Client: Which surface of the target does this minibinder cover? The target is an AroM family protein from Eubacteriales, possibly a single domain of it.

Target sequence: MKRMGLITIGQSPRLDILSDIESVFDEDAELLQRGALDKLTQAELAALTPNEGETVLVSCLRDGTAVTMAEERVIGLLQTCIAELESEGVACILFLCTGDFKDRLTAKVPLIYPNRILTGLLPALCEDHKLIVMVPDQEQAADAVAQWESLGLETQVVPISPYEGSQEDFSTAAESIKESEGSYVLLDCMGYTSKMKHLVESISGKIVILPRTLSASIVQVLIS

Starting design: SALRILRALAEGDFDDGFDEDLALMERFFEQARETGDRELARAVLRALLAHFHYYGHNADSAENLERAERLYELIAEVRPWFARQ

Predicted starting complex, target first:
Amino acid sequence: MKRMGLITIGQSPRLDILSDIESVFDEDAELLQRGALDKLTQAELAALTPNEGETVLVSCLRDGTAVTMAEERVIGLLQTCIAELESEGVACILFLCTGDFKDRLTAKVPLIYPNRILTGLLPALCEDHKLIVMVPDQEQAADAVAQWESLGLETQVVPISPYEGSQEDFSTAAESIKESEGSYVLLDCMGYTSKMKHLVESISGKIVILPRTLSASIVQVLIS
Amino acid sequence: SALRILRALAEGDFDDGFDEDLALMERFFEQARETGDRELARAVLRALLAHFHYYGHNADSAENLERAERLYELIAEVRPWFARQ
Repeated sequence: MKRMGLITIGQSPRLDILSDIESVFDEDAELLQRGALDKLTQAELAALTPNEGETVLVSCLRDGTAVTMAEERVIGLLQTCIAELESEGVACILFLCTGDFKDRLTAKVPLIYPNRILTGLLPALCEDHKLIVMVPDQEQAADAVAQWESLGLETQVVPISPYEGSQEDFSTAAESIKESEGSYVLLDCMGYTSKMKHLVESISGKIVILPRTLSASIVQVLIS
Repeated sequence: SALRILRALAEGDFDDGFDEDLALMERFFEQARETGDRELARAVLRALLAHFHYYGHNADSAENLERAERLYELIAEVRPWFARQ
């Protein structure tokens, strides 16, 4: 039996993510969760708002409200989450975001980054070298294109928020990619759900990669 | 039997009788804890996870968010107990 840590860059618990991934883990696994924003006041939250030119992260508050924040200002908060989870004896820590914090965070246990799993996997899966990517915020589109094209994938980006997008918005997004080349759609955020994956698949006919269930499945295999 | 009831809860209509369903799952967990019945605790956990899956995906209202939170609190008691048996 093992304890594992889950870190969100927003506020914990992420009940939406947990409800999608709990069944992936063995019934006797213990899942401990921390959020970078858990202990912040409203004034401290406001101070995280990105300035021009800063790398933007998107997540949600405990009430489901979408939040944007400057990546640089949350690194220290994430480091605190790691320390707390380690003090509780977790065997590894899974990040509940697709951000990559390599070389910026330290830990005594493995830190598992969904982004690193995806960047290793998708170039191998996409034989035609084409990828469709949904991102939460228009401001992330240029970085997404740069990332996936640097890995050899011709990339089409569709901005749509997993926190504020309606079912109709996802249906419209899925319709818009029906005629696109490429067999794979990446929902490039841990906030996208199994319902969104199913909806996009059923309308677009594409194969949809859902980071939350994919990364959880890999962790379960590693800690078995 | 308790196992049959819990299986029906795991497969049932989640919109009706949430408070009654939760109370029933709480009672069955207490029974499992008192008797050391690991199979009963597993059935409770599965029913809780099914409800949690439903309300977590539909946490677009304060009521459903509160229900997901209550389910999670009980899961957080049941899972570690089940793991130690």

Consultant: Its third and fourth helices cover a largely acidic patch: the target's helical stretch from Leu15 to Ser23, the loop from Phe25 to Ala29, and the edge of a strand. All structures and outcomes here are computed predictions, and real binding may differ.

Client: The first round is Y72H. Binder Tyr72 rests against target Pro13, Leu15 and Leu18. Does this improve the binder?

Consultant: It appears so, with a large predicted gain. His72 keeps those contacts and adds a hydrogen bond to target Gln33. The smaller ring probably fits the hydrophobic patch while offering a nitrogen to its polar rim. Y72H is carried forward.

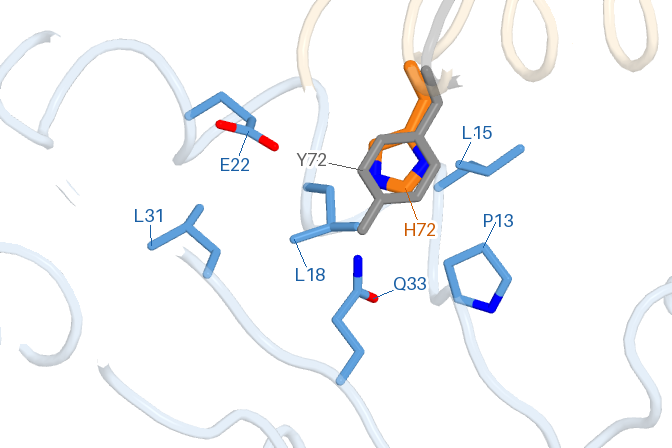
Y72H beside target Pro13, Leu15, Leu18 and Gln33, with the old side chain gray, the new one orange and target residues blue. These views use one predicted model apiece and draw its polar contacts as dashes; the text counts only contacts that most of the models share.

Client: Binder Leu49 lies against target Glu22 and Ser23. Would L49V hurt the grip?

Consultant: Yes, it is predicted to weaken binding. Valine touches the same residues, so the contacts don't explain the loss, though its shorter, branched side chain generally suits helices less well. Leucine stays.

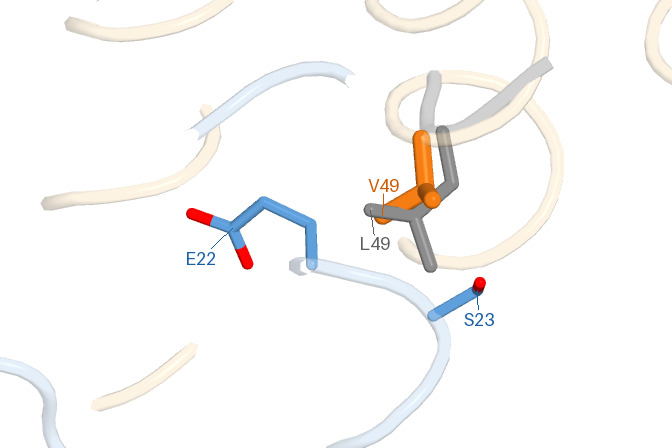
L49V with target Glu22 and Ser23.

Client: Binder Pro80 only grazes target Glu30. Is the P80S variant worse at binding than the best design so far?

Consultant: No, it is predicted to be better, and we keep it. Ser80 forms a hydrogen bond with Glu30. The benefit may owe more to removing proline, which lacks the backbone NH that a helix normally uses.

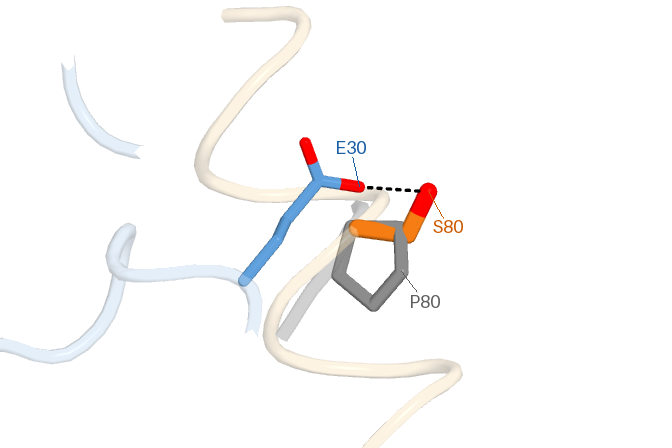
P80S with target Glu30.

Client: Binder Phe52 sits against target Leu15, Leu18, Ser19 and Glu22. Does F52L cost us anything?

Consultant: No cost is predicted; binding holds. Leucine loses Leu15 but keeps the others, suggesting that a sizeable hydrophobic side chain is enough. With nothing gained, Phe52 remains.

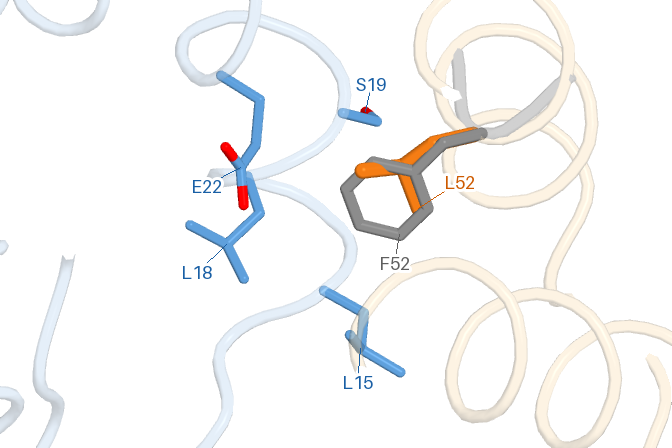
F52L among target Leu15, Leu18, Ser19 and Glu22.

Client: Binder Ala59, in a loop, has no consistent contact with the target. Which binds more tightly, A59I or the best design so far?

Consultant: Neither; they look equivalent in the model. Isoleucine just brushes target Leu15, probably burying too little surface to matter. Alanine stays.

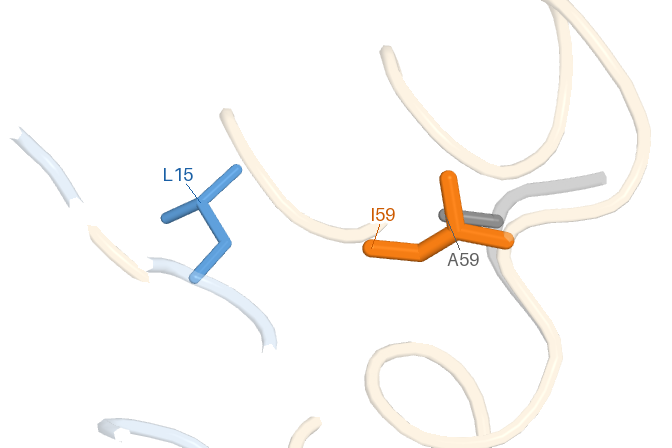
A59I near target Leu15.

Client: Binder His53 now lightly touches target Ser19, Asp20 and Ser194. Up, down or flat: binding after H53Q?

Consultant: Flat, by prediction. Glutamine settles against Ser19 and hydrogen-bonds to Asp20 and Ser194. Such bonds may do little more than replace those with water, and His53 is retained.

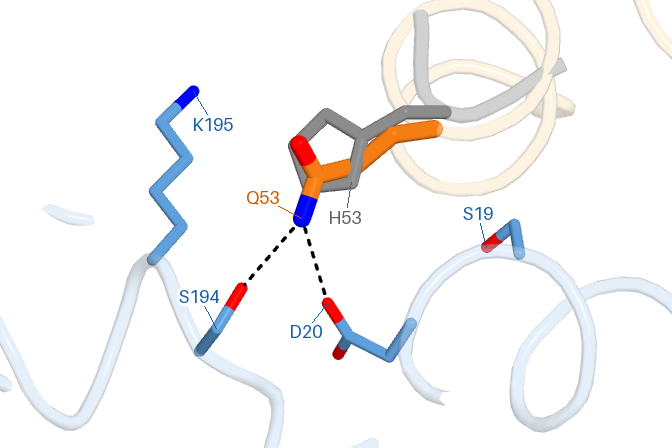
H53Q with target Ser19, Asp20 and Ser194.

Client: Binder Ser80 has its hydrogen bond to target Glu30. Is the binder improved by S80Y?

Consultant: It appears not; predicted binding is about the same. Tyrosine merely skims Glu30, so that bond seems dispensable. This fits the idea that losing proline is what helps. We stay with serine.

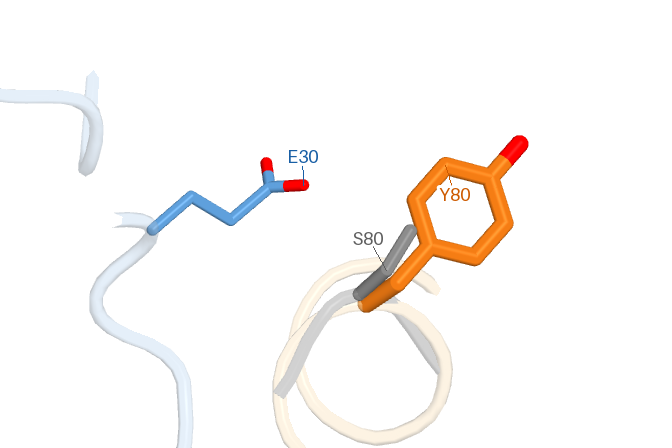
S80Y beside target Glu30.

Client: Binder Ile75 makes only glancing contact with target Glu22. Would I75R hurt the grip?

Consultant: Yes, we would expect weaker binding. Arginine forms a salt bridge with Glu22, but binder Leu49, His57 and Glu69 lose contacts with target Ser23, Asp20 and Leu15, respectively. Accommodating the long side chain may disturb the wider fit. Ile75 stays.

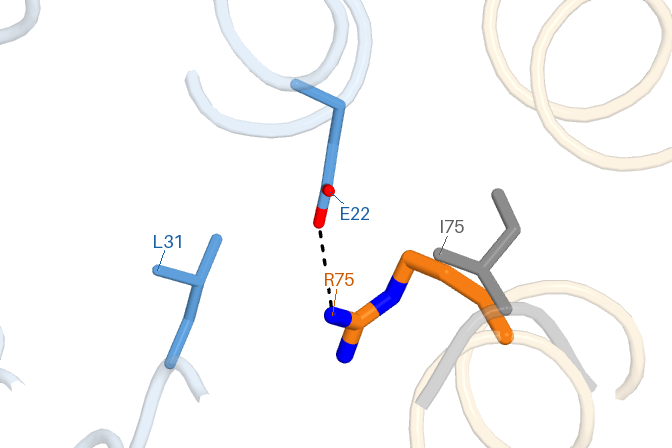
I75R with target Glu22 and Leu31.

Client: Binder Arg38 forms a salt bridge with target Glu27. Is R38H worse than the best design so far?

Consultant: No, it is modelled as equivalent. Histidine makes no lasting contact with the target, but binder Arg42 also pairs with Glu27, which may make this bridge redundant. The mutation is not adopted.

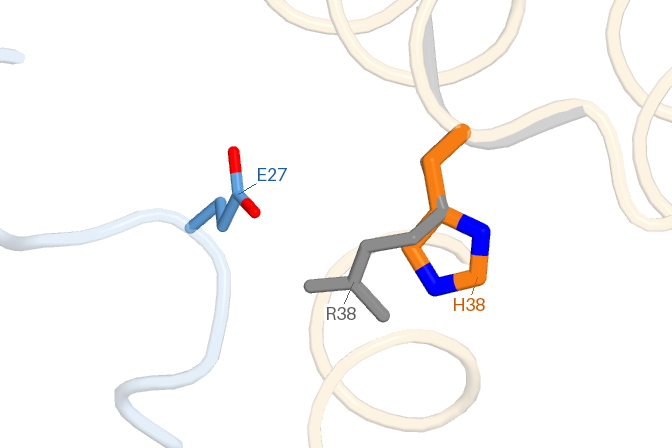
R38H near target Glu27.

Client: Binder Arg79 has a salt bridge to target Glu22 and hydrogen bonds to the backbone of Glu22, Asp26 and Ala29. Does R79F cost us anything?

Consultant: Yes, a great deal of predicted binding is lost, and the binder can no longer be placed reliably. Phenylalanine offers neither charge nor side-chain hydrogen bonds, so it presumably cannot hold the target's loop. Arginine stays.

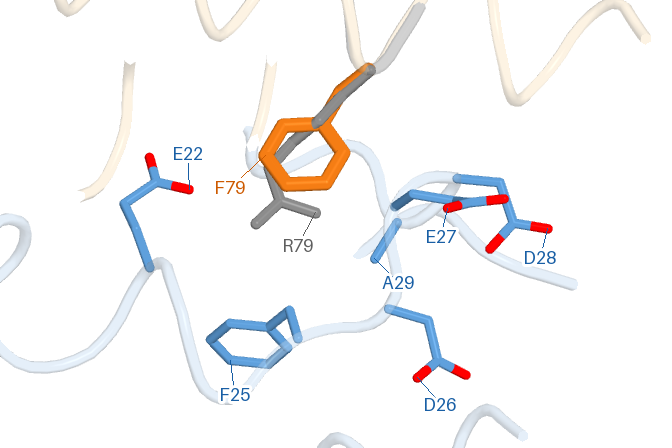
R79F laid onto the earlier design's pose, with target Glu22, Asp26 and Ala29.

Client: Take R79H, replacing the same arginine at target Glu22 and the loop backbone. Which binds more tightly, this variant or the best design so far?

Consultant: The best design so far, by a wide predicted margin. His79 finds no stable partner, the binder shifts, and contacts with target Asp20, Glu22 and Glu27 are lost elsewhere. Polarity alone seems insufficient without arginine's reach and charge.

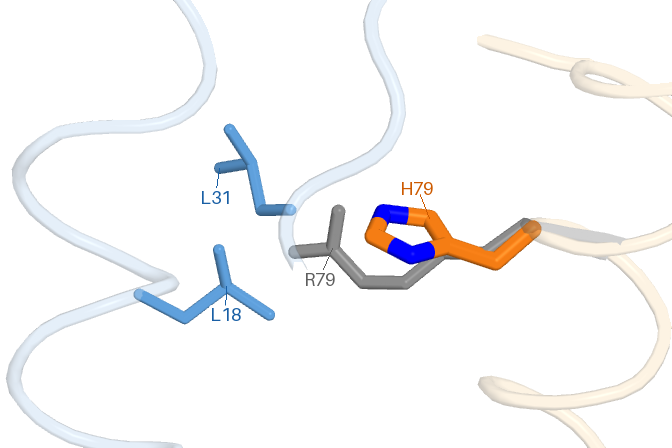
R79H with target Leu18 and Leu31, the old binder laid onto the new pose.

Client: Back to binder His53 and its light contact with target Ser19, Asp20 and Ser194. Up, down or flat after H53N?

Consultant: Sharply down in the prediction, with no trustworthy placement of the binder. Such faint contacts don't explain so large a drop. Asparagine is shorter than the tolerated glutamine and less favorable in helices, either of which might matter. Histidine remains.

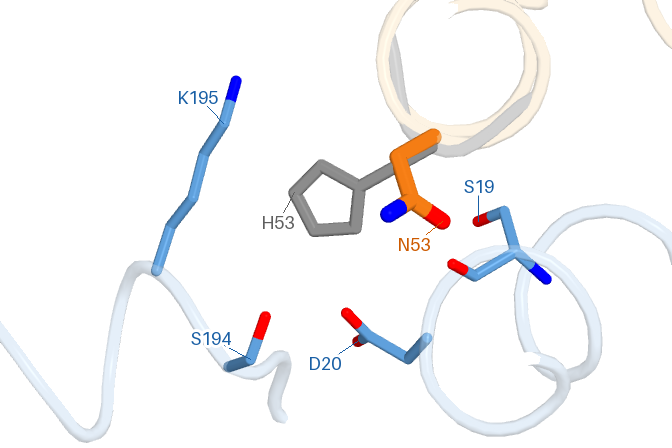
H53N laid onto the earlier design's pose, with target Ser19, Asp20 and Ser194.

Client: This round is L49R/H57Q. Binder Leu49 touches target Glu22 and Ser23, while binder His57 hydrogen-bonds to target Asp20 and leans on Thr193 and Lys195. Does the pair improve the binder?

Consultant: It appears so; predicted binding improves, and both mutations are carried forward. Arg49 keeps leucine's contacts, adding a salt bridge to target Glu22 and a hydrogen bond to the Phe25 backbone. Gln57 lies against target Asp20 and hydrogen-bonds to Ser19 and the Asp16 backbone. Both plausibly suit this acidic, polar surface, but neither can be credited separately.

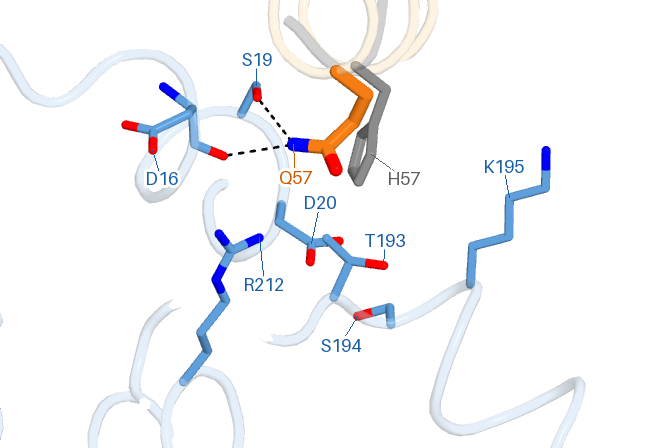
H57Q with target Asp16, Ser19, Asp20, Thr193 and Lys195.

Client: Binder Phe52 still covers target Leu15, Leu18, Ser19 and Glu22. Would F52K hurt the grip?

Consultant: Yes, it is predicted to weaken binding severely, leaving the binder's position uncertain. Despite the acids nearby, burying a charge against the target's leucines is probably costly. Phenylalanine stays.

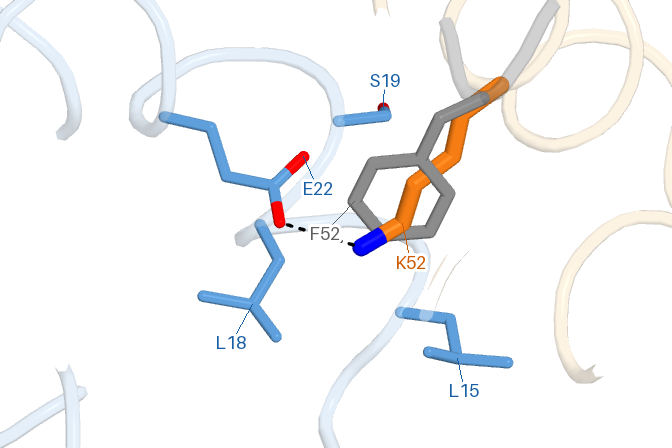
F52K with target Leu15, Leu18, Ser19 and Glu22.

Client: Binder His53 now hydrogen-bonds to target Asp20, and binder Phe82 rests on target Glu27 and Asp28. Is H53Y/F82K worse than the best design so far?

Consultant: Yes, far worse in the model. Lys82 gains a salt bridge to target Asp28, but Tyr53 only brushes Ser19 and Asp20, and binder Arg49 moves toward target Glu27. The new bridge may not repay the lost hydrogen bond and ring contacts, though the blame can't be divided. Neither mutation is kept.

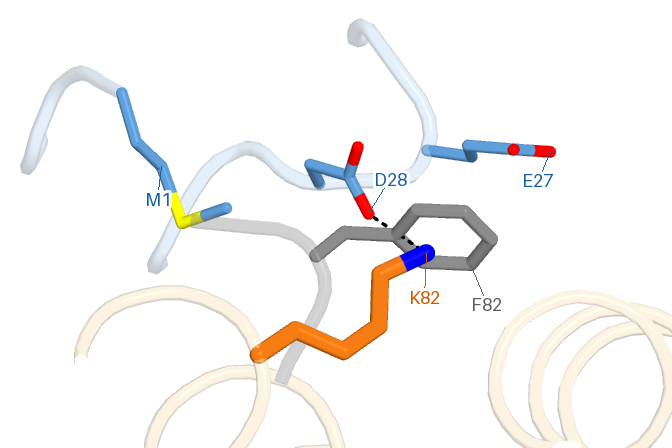
F82K with target Glu27 and Asp28.

Client: Binder Arg79 pairs with target Glu22 and bonds to the backbone there and at Phe25, Asp26 and Ala29. Binder Ser80 bonds to target Glu30. Does R79W/S80F cost us anything?

Consultant: Yes, the predicted loss is large. Trp79 lies against target Met1, Asp28, Ala29 and Glu30, but of arginine's bonds it keeps only the one to Ala29. Phe80 makes no persistent contact. Given the earlier single mutations, losing arginine is the likelier cause, although this pair doesn't isolate it. Both are set aside.

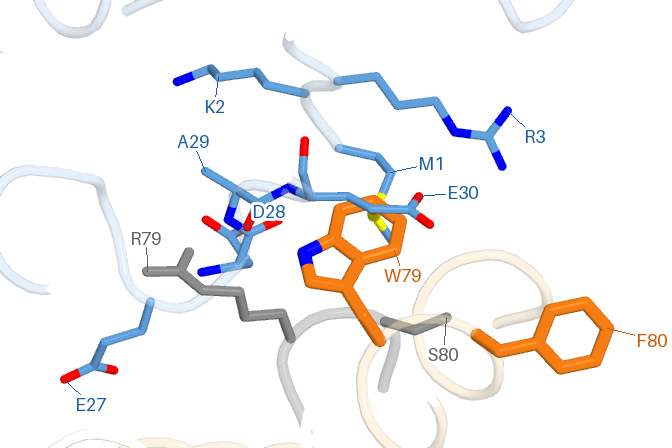
R79W/S80F with target Met1, Asp28, Ala29 and Glu30.

Client: Consider F52Q, replacing the binder's ring against target Leu15, Leu18, Ser19 and Glu22. Does the variant or the best design so far bind more tightly?

Consultant: The best design so far is predicted to. Of those partners glutamine keeps only Ser19, and binder His72 loses its bond to target Gln33. A polar amide seems a poor cover for the leucines, so Phe52 stays.

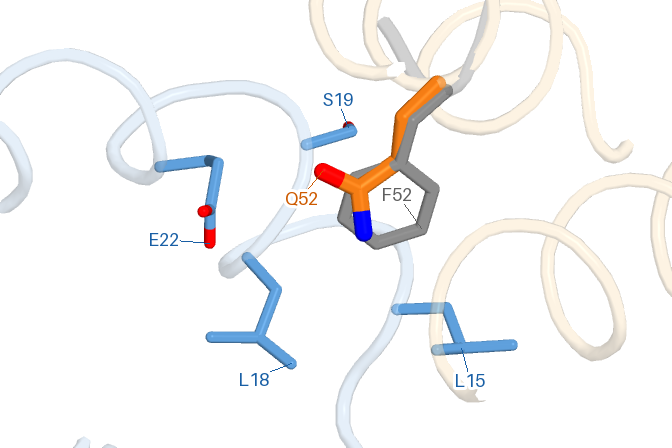
F52Q among target Leu15, Leu18, Ser19 and Glu22.

Client: Binder Phe52 has those same partners, and binder Gln57 contacts target Asp16, Ser19 and Asp20. Up, down or flat after F52A/Q57L?

Consultant: Down, as modelled. Ala52 makes only a backbone hydrogen bond to target Ser19, while Leu57 touches target Asp20 and Thr193 without glutamine's hydrogen bonds. Binder His72 again loses target Gln33. Lost hydrophobic cover, lost polar bonds or both could be responsible. Neither mutation is kept.

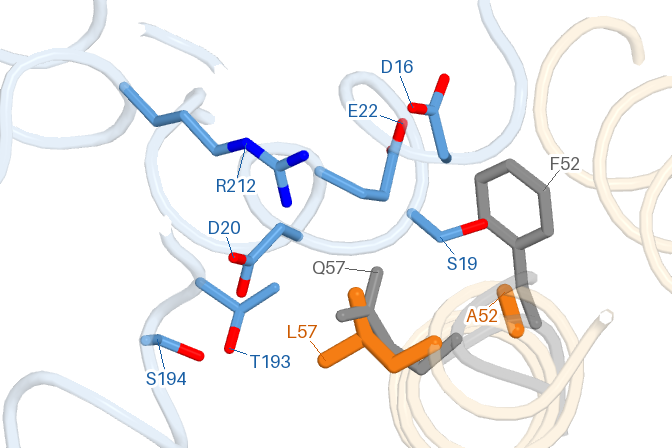
F52A/Q57L with target Asp16, Ser19, Asp20, Glu22 and Thr193.

Client: Which design comes out best overall?

Consultant: The one carrying L49R/H57Q/Y72H/P80S. It is predicted to bind far better than the starting design, and its interface is modelled with confidence.

Final design: SALRILRALAEGDFDDGFDEDLALMERFFEQARETGDRELARAVLRALRAHFHYYGQNADSAENLERAERLHELIAEVRSWFARQ

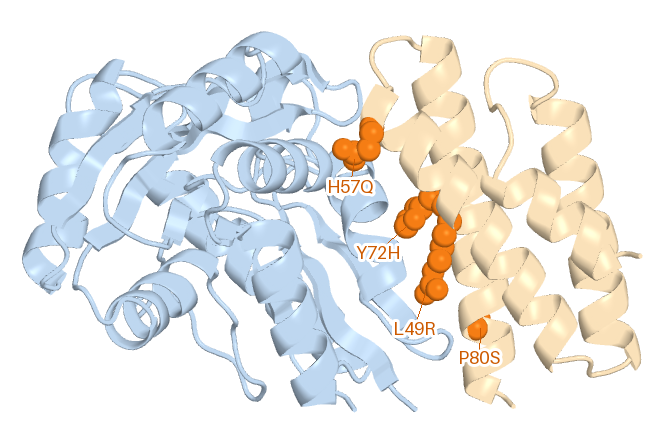
The whole final complex, with the target pale blue, the binder pale orange and side chains that differ from the start as orange spheres.

Client: So what does this target want from a binder?

Consultant: The predictions favor a hydrophobic contact bordered by well-placed polar groups. Binder position 79 wants arginine, reaching target Glu22 and the loop backbone. Position 52 wants a sizeable hydrophobic residue, phenylalanine or leucine, by target Leu18. At 72, histidine is favored over tyrosine, touching target Pro13 and Leu15 while bonding to Gln33.

Around these, the predictions favor Arg49 and Gln57 as a pair, histidine or glutamine at 53, and serine or tyrosine rather than proline at 80. Positions 38 and 59 look more forgiving.

They argue against rings at 79, lysine or glutamine at 52, asparagine at 53, valine at 49 and arginine at 75. Even on this acidic surface, an added positive charge seems useful only where it fits without disturbing the surrounding contacts.